The surface this nanobody covers on holo-[acyl-carrier-protein] synthase, from an unclassified Candidatus Arthromitus, is mostly β-strand. Isoleucine, valine and aromatic side chains lie along it, with a charged loop and a lysine from a helix alongside. All structures and binding effects described here are computed, and none comes from an experiment.

The target sequence, possibly one domain of the protein, is: MIIGIGCDILEICRVESLLEYKGFLNKYFTDNEIYMFNTQKNKKKYVNKIASNLCVKEAFFKSISSSHKLKNFKFKDVEVLRYEDGRPYLNLLNGLKQLNNNVSITISNERDYVVSFIILEN

The starting nanobody is: EVQLQESGGGLVQAGGSLRLSCAASGSTSRIVLMGWYRQAPGKQREVVAVIATNGNANYVDSVKGRFTISRDNAKNTVYLQMNSLKPEDTAVYYCNVILLRRGLVMEWGKGTLVTVSS

Computed backbone of the complex, before any changes:
């Protein structure tokens, strides 16, 4: 049964502006995510990966917005990682752990935008 | 084995309006997202708007306030109402759907041309 749906469109160039804010990465991303960003081969891929992860986090929080029992969570409670083949997956932390294995995600990286979509099932 | 049929494209003067339609047929159960993308000459395809089954819509900034995406779940049809059209909106517009099978499956239409003359 589908219990939540979220989607988001994020303009990639906004991430370049946010990176000028000194605390941005540590406020929104886990150490594992930041490590992954720092392994990207060039600035374009670095910025794109950050934008993709941020877009997925936005879509995820939209997908749980209809559930009143899931509140007071932060962006760092959602960790967005990649398998070796590049496919994205979520590692849900803290009070969100119960939703692990119930999430389907897609990410599309357009030239100027990221599109992400999340389905929660039970 | 979903088929997508776009319609409603054409030539329009700047400031005018068009309404695009895309009907899904075939194995249409569990369509969870519908959307519109566009490709201008010499550019890569870009998202315009998407709408989930719960009615949540998302737009790129360049079309907010001018374009409205909507869907008719009974007809498995998505619409794009395009107002205040600009020459920069000239593109082939593609319908897109995501279906929930064992995972998420994406399908594309053939596209419909929109030309906005100055």
């Amino acid at each position: 049964m589908i219990i939540g749906i979220g989607c988001d469109i994020l303009e990639i160039c906004r991430v370049e502006s946010l990176l000028e804010y000194k605390g941005f990465l540590n406020k929104y991303f886990t150490d594992n995510e930041i490590y992954m960003f720092n392994t990207q081969k060039n600035k374009k891929k670095y910025v794109n990966k950050i934008a993709s992860n941020l877009c997925v986090k936005e879509a995820f929080f939209k997908s749980i917005s209809s559930s009143h029992k899931l509140k007071n969570f932060k962006f760092k409670d959602v960790e967005v990682l990649r398998y070796e083949d590049g496919r994205p997956y979520l590692n849900l932390l803290n009070g969100l752990k119960q939703l692990n294995n119930n999430v389907s995600i897609t990410i599309s990286n357009e030239r100027d935008y990221v599109v992400s979509f999340i389905i929660l099932e039970n | 084995e979903v088929q997508l049929q776009e319609s409603g494209g054409g030539l329009v003067q700047a400031g005018g309006s068009l309404r695009l339609s895309c009907a899904a047929s075939g194995s249409t159960s569990r369509i969870v997202l519908m959307g519109w993308y566009r490709q201008a000459p010499g550019k890569q395809r870009e998202v315009v708007a998407v709408i989930a089954t719960n009615g949540n819509a998302n737009y790129v900034d360049s079309v907010k306030g001018r374009f409205t995406i909507s869907r008719d779940n009974a007809k498995n049809t998505v619409y794009l109402q395009m107002n205040s059209l600009k020459p920069e909106d000239t593109a082939v517009y593609y319908c897109n759907v995501i279906l929930l099978r064992r995972g998420l499956v994406m399908e594309w239409g053939k596209g419909t041309l929109v030309t906005v003359s100055s």

Numbering runs sequentially along each chain, without an antibody scheme. The binder initially uses all three of its CDR loops and part of its framework, laying nonpolar side chains against the strands while its Arg30 forms a salt bridge with target Glu121. Each trial makes one mutation in the incumbent, the best design so far, and is judged against it.

What happens when Y59F removes a hydroxyl from CDR2? The mutation is predicted to destabilize the complex. Binder Tyr59 only grazes target Ile9, and the phenylalanine variant cannot be placed on the target with confidence. So faint an original contact does not explain the loss.

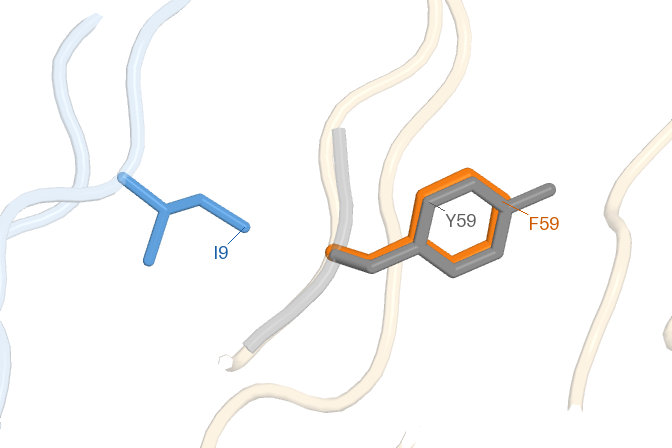
Y59F beside target Ile9, with the old side chain in gray, the new one in orange and target residues in blue. Throughout, dashed lines are the polar contacts of just the one model drawn; the description keeps to bonds found in a majority of the models.

And the neighbouring position, with N58G? This is predicted to destabilize the complex greatly. Binder Asn58 packs against target Cys7 and Ile9 and hydrogen-bonds to Lys62 and the backbone of Cys7. Glycine has no side chain for either job and makes the loop more flexible, which may be why no reliable pose emerges.

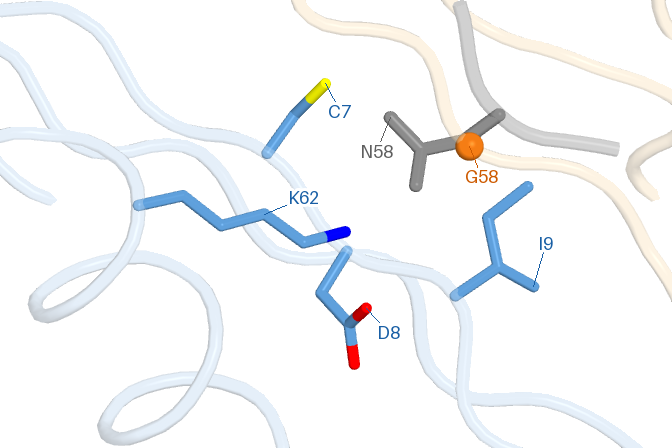
N58G with target Cys7, Asp8, Ile9 and Lys62.

How does the interface respond to I98D in CDR3? The prediction is a large destabilization. Binder Ile98 rests on the ring of target Phe117, while the variant's position is uncertain. Burying a carboxylate against a nonpolar ring means stripping away its water with little in return, a likely part of the cost.

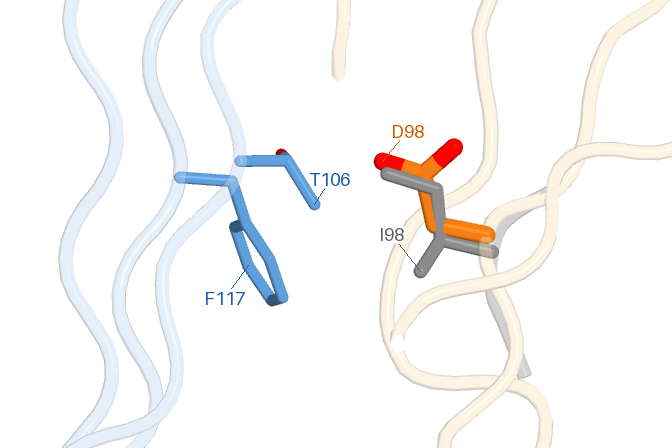
I98D, laid onto the earlier design's pose, with target Thr106 and Phe117.

What does V50W do in CDR2? It is predicted to destabilize the complex severely. Binder Val50 makes a compact hydrophobic contact with target Ile9, and with tryptophan there is no dependable pose. The indole is also largely nonpolar, so its bulk is the more probable difficulty.

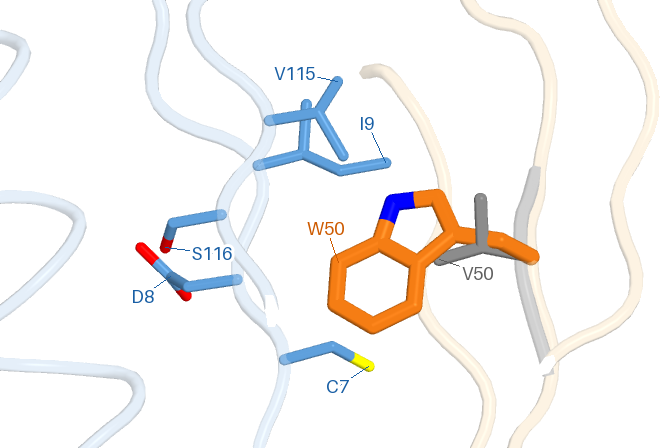
V50W, laid onto the earlier design's pose, with target Cys7, Asp8, Ile9, Val115 and Ser116.

What about L100Y, in CDR3? A less stable complex is predicted. Binder Leu100 lies against target Ile2, but the tyrosine variant has no trustworthy placement from which to read new contacts. A rigid ring may fit this spot less easily than an aliphatic chain.

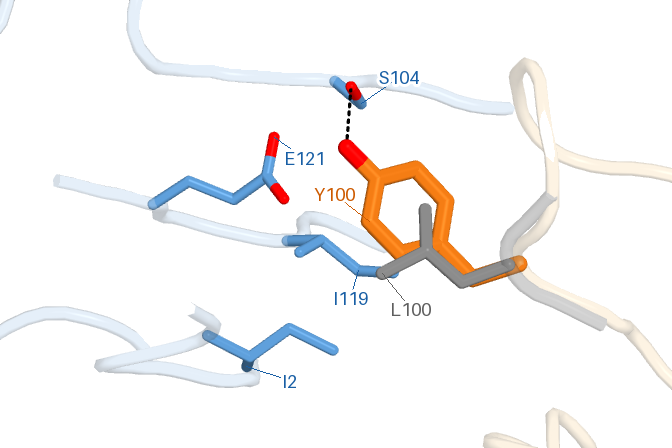
L100Y with target Ile2, Ser104, Ile119 and Glu121.

How does L100W fare at the same position? Here the predicted destabilization is large. The leucine that meets target Ile2 is replaced again, and again the pose is unresolved. Tryptophan does worse than tyrosine, suggesting that the penalty grows with ring size. The starting design remains the incumbent.

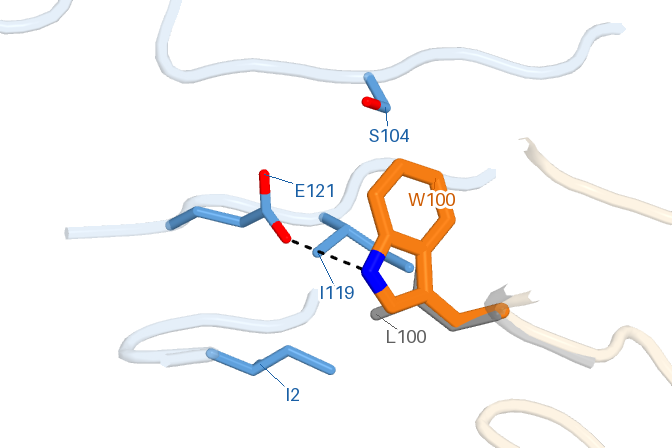
L100W with target Ile2, Ser104, Ile119 and Glu121.

What follows from Y59L, back in CDR2? This mutation is predicted to stabilize the complex, and it is carried forward. Binder Leu59 brushes target Ile9 just as lightly as the tyrosine does, so the contacts do not account for the gain. Since phenylalanine loses here, simply removing the hydroxyl is no explanation either. Leucine may suit the binder's own local structure.

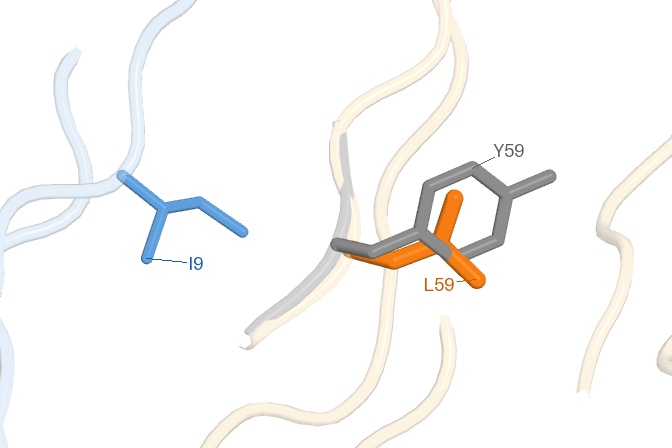
Y59L with target Ile9.

With Leu59 in place, what is the effect of N58M? It is predicted to destabilize the complex strongly. Methionine keeps the packing on target Cys7 and Ile9 and adds Asp8, but gives up the asparagine's hydrogen bonds to Lys62 and the Cys7 backbone. Together with the glycine result, this suggests that the polar amide matters and that packing alone cannot replace it.

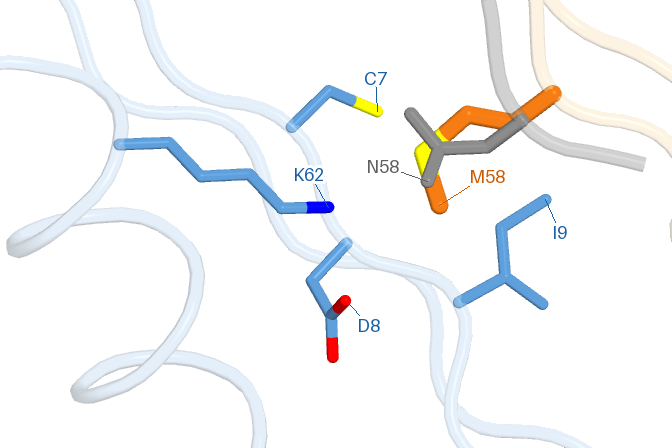
N58M with target Cys7, Asp8, Ile9 and Lys62.

Where does N54D, also in CDR2, lead? To a large predicted destabilization. Binder Asn54 skims target Ile5, whereas aspartate holds no lasting contact. Elsewhere, binder Leu33 picks up Ile5, Val50 picks up Phe117 and Leu104 picks up Ile119, while Val32 loses Phe117. A charge beside a nonpolar patch may be unwelcome, but these shifts do not explain the size of the loss.

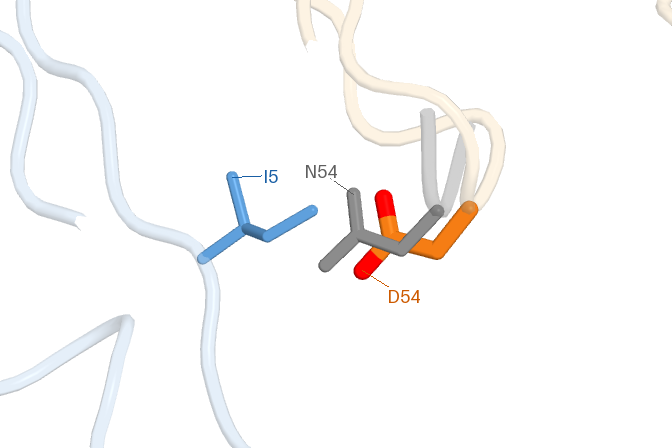
N54D with target Ile5.

What comes of exchanging one isomer for another with I98L? The complex is predicted to be greatly destabilized. Leucine still packs on target Phe117, but other contacts rearrange. Binder Val32 leaves Phe117 and Val50 leaves Ile9, while Ala52 meets Ile5, Val60 meets Ile9, and Val47 gains a backbone hydrogen bond to Glu110. Neither leucine nor aspartate has isoleucine's branch next to the backbone, so that shape may matter as well as hydrophobicity.

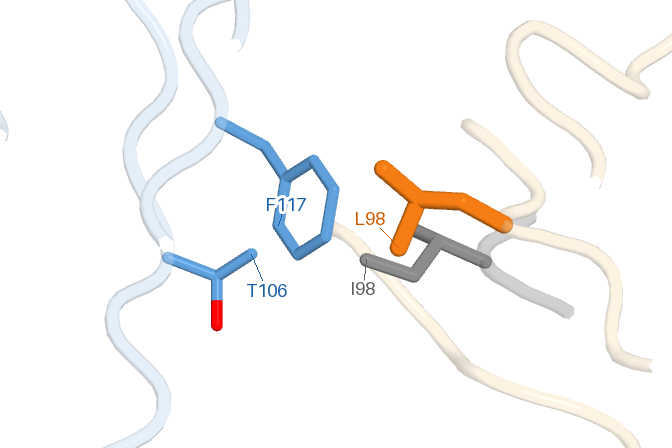
I98L with target Thr106 and Phe117.

How does T53L play out in CDR2? It is predicted to stabilize the complex greatly and joins Y59L in the incumbent. Binder Thr53 hardly reaches target Ile5, but leucine packs against it, and binder Val60 gains a contact with Ile9. A longer, wholly nonpolar side chain plausibly covers the isoleucine better than a short, hydroxyl-bearing one.

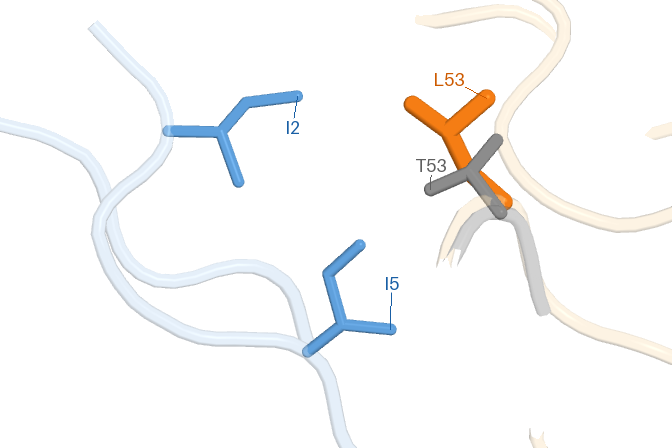
T53L with target Ile2 and Ile5.

What does CDR1 make of L33Y? The prediction is a more stable complex, and the mutation is kept. Binder Leu33 packs on target Cys7 and Phe117. Tyrosine retains those, extends to Ile5 and Ile119, and hydrogen-bonds to the backbone of Gly6 and Ile118. It seems well matched to strands that offer nonpolar side chains next to polar backbone groups.

The neighbours adjust. Binder Val50 trades target Ile9 for Val115 and Phe117, Leu100 reaches Ile119, and Val32 loses Phe117. Leu53 also gives up its packing on Ile5, so the contact that accompanies one gain need not survive the next.

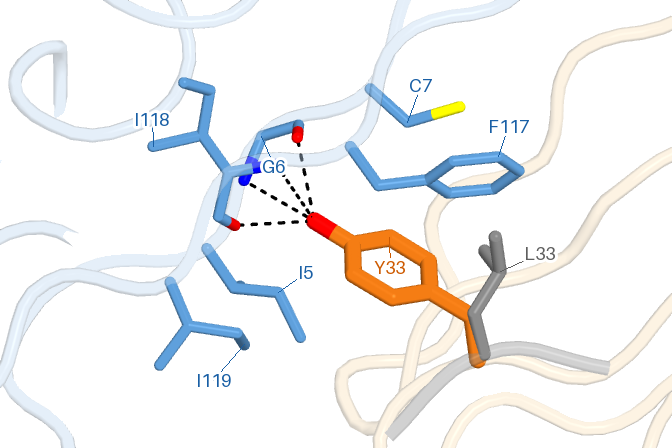
L33Y with target Ile5, Gly6, Cys7, Phe117, Ile118 and Ile119.

What does L100I do in this new setting? Predicted stability is essentially unchanged, so the incumbent stays. Binder Leu100 now packs on target Ile2, Ile119 and Glu121. Isoleucine keeps Ile2 and Glu121 but drops Ile119, while binder Met106 gains Ser108. This position appears far less particular about branching than position 98.

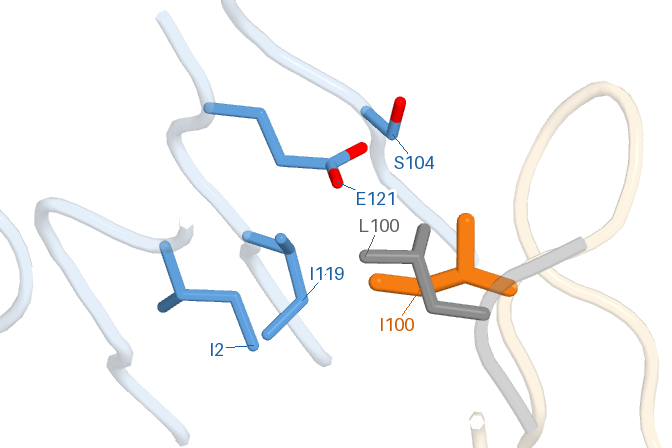
L100I with target Ile2, Ser104, Ile119 and Glu121.

And what of N54V in CDR2? This is predicted to destabilize the complex sharply. In the incumbent, binder Asn54 packs on target Ile5, and valine does the same, so the contacts leave the result unexplained. With both aspartate and valine losing, asparagine may be supporting the loop's shape, perhaps through its neutral amide and its ease in tight turns.

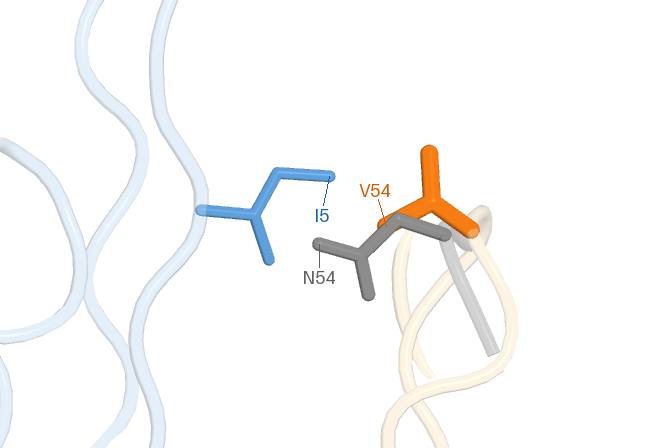
N54V with target Ile5.

What happens when L100A shortens that CDR3 side chain to a methyl? The complex is predicted to be about as stable as before, and leucine is retained. Alanine loses target Ile2 and only brushes Ile119 and Glu121. Binder Tyr33 loses Ile119 too, while Arg45 gains a hydrogen bond to Ser108. Packing from position 100 therefore seems dispensable, and the earlier losses with rings more likely reflect awkward bulk, though those trials use the starting design.

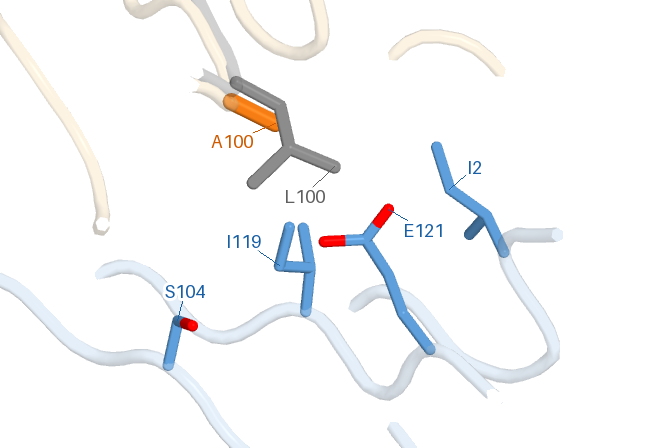
L100A with target Ile2, Ser104, Ile119 and Glu121.

How does L104N compare, further along CDR3? It is predicted to destabilize the complex. Binder Leu104 spreads across target Ser104, Ile105, Thr106, Phe117 and Ile119, and asparagine exchanges all that for a hydrogen bond to Thr106. Binder Ile98 and Met106 gain packing on Thr106, but Met106 loses Phe117 and Tyr33 loses Ile5. The new bond apparently cannot repay the lost packing, even though binder Glu46 also moves away from the like charge of target Asp112.

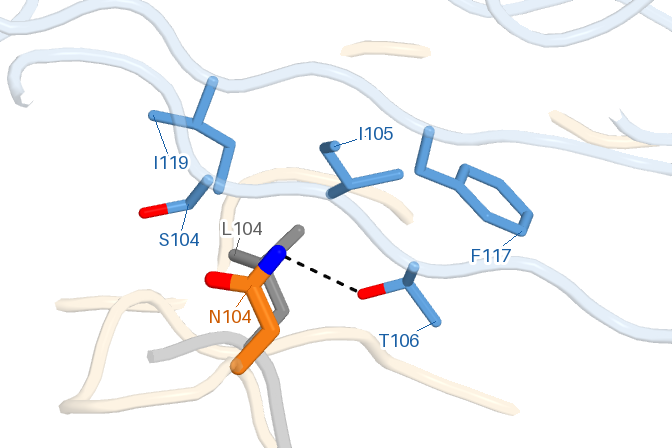
L104N with target Ser104, Ile105, Thr106, Phe117 and Ile119.

What is the verdict on L104F? A large destabilization is predicted. Phenylalanine still covers target Ser104, Ile105, Thr106 and Ile119, but misses Phe117, and binder Val50 loses Val115. The side chain remains nonpolar, which points to a problem of shape: a flat ring may not settle where the branched leucine does.

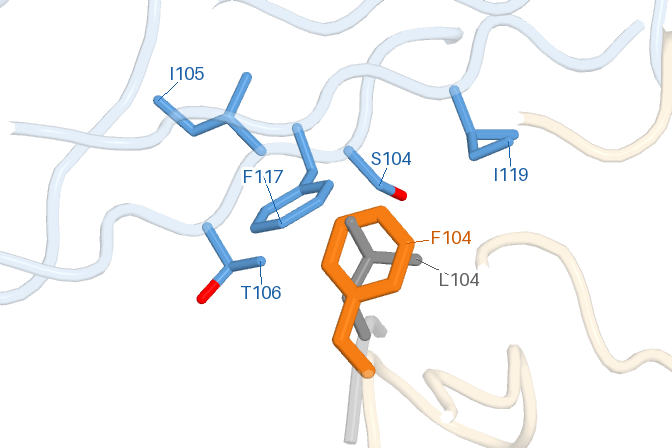
L104F with target Ser104, Ile105, Thr106, Phe117 and Ile119.

And L104A? Alanine is predicted to destabilize the complex, though less than phenylalanine does. It makes only glancing contact with target Ser104, Thr106 and Ile119. Binder Val32 gains Ile5, but Tyr33 loses it, Val50 loses Val115 and Met106 loses Phe117. All three replacements at binder position 104 give up its contact with Phe117, suggesting that leucine's size and shape are what fit here.

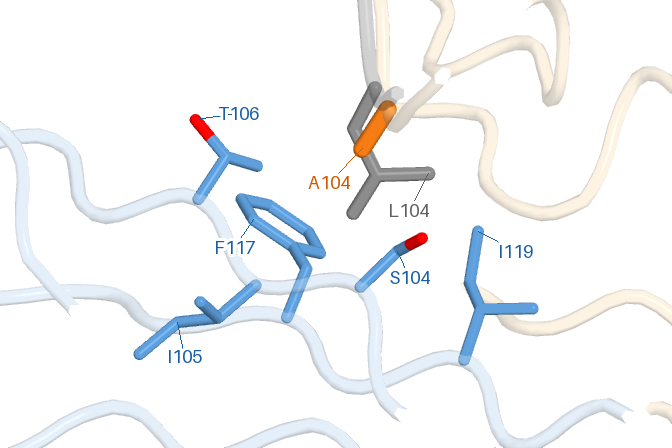
L104A with target Ser104, Ile105, Thr106, Phe117 and Ile119.

The best design overall carries L33Y, T53L and Y59L. It is predicted to form a far more stable complex than the starting nanobody, and its interface is modelled with confidence.

Its sequence is: EVQLQESGGGLVQAGGSLRLSCAASGSTSRIVYMGWYRQAPGKQREVVAVIALNGNANLVDSVKGRFTISRDNAKNTVYLQMNSLKPEDTAVYYCNVILLRRGLVMEWGKGTLVTVSS

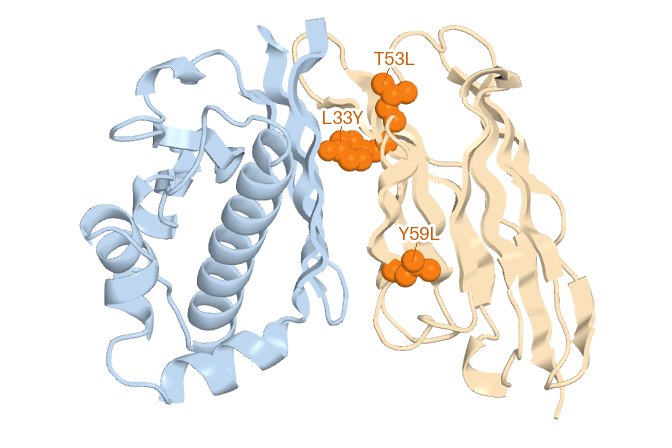
The whole final complex, with the target in pale blue, the binder in pale orange and the side chains that differ from the start as orange spheres.

So what does this target want from a binder? The predictions favor closely fitted nonpolar cover over its strands, especially Ile5, Cys7, Ile9, Phe117 and Ile119. On the binder, that means isoleucine at 98, leucine at 104 and a compact side chain such as valine at 50. They favor polar groups where partners are waiting: tyrosine at 33, which packs while bonding to the target backbone, and asparagine at 58, whose bond to target Lys62 persists in the final model.

They also favor asparagine at binder position 54 and leucine at 53 and 59, although the final contacts explain these preferences poorly. Position 100 accepts leucine, isoleucine or alanine. Binder Arg30, Arg45 and Glu46 form modelled salt bridges with target Glu121, Glu110 and Arg111 respectively, but no trial tests them or the like-charge pairs nearby.

The predictions argue against large rings at binder positions 50, 100 and 104, phenylalanine at 59, aspartate at 54 or 98, valine at 54, losing the amide at 58, and shrinking 104 or making it polar. Even leucine for isoleucine is disfavored at 98, so on this surface a side chain's shape deserves as much attention as its hydrophobicity.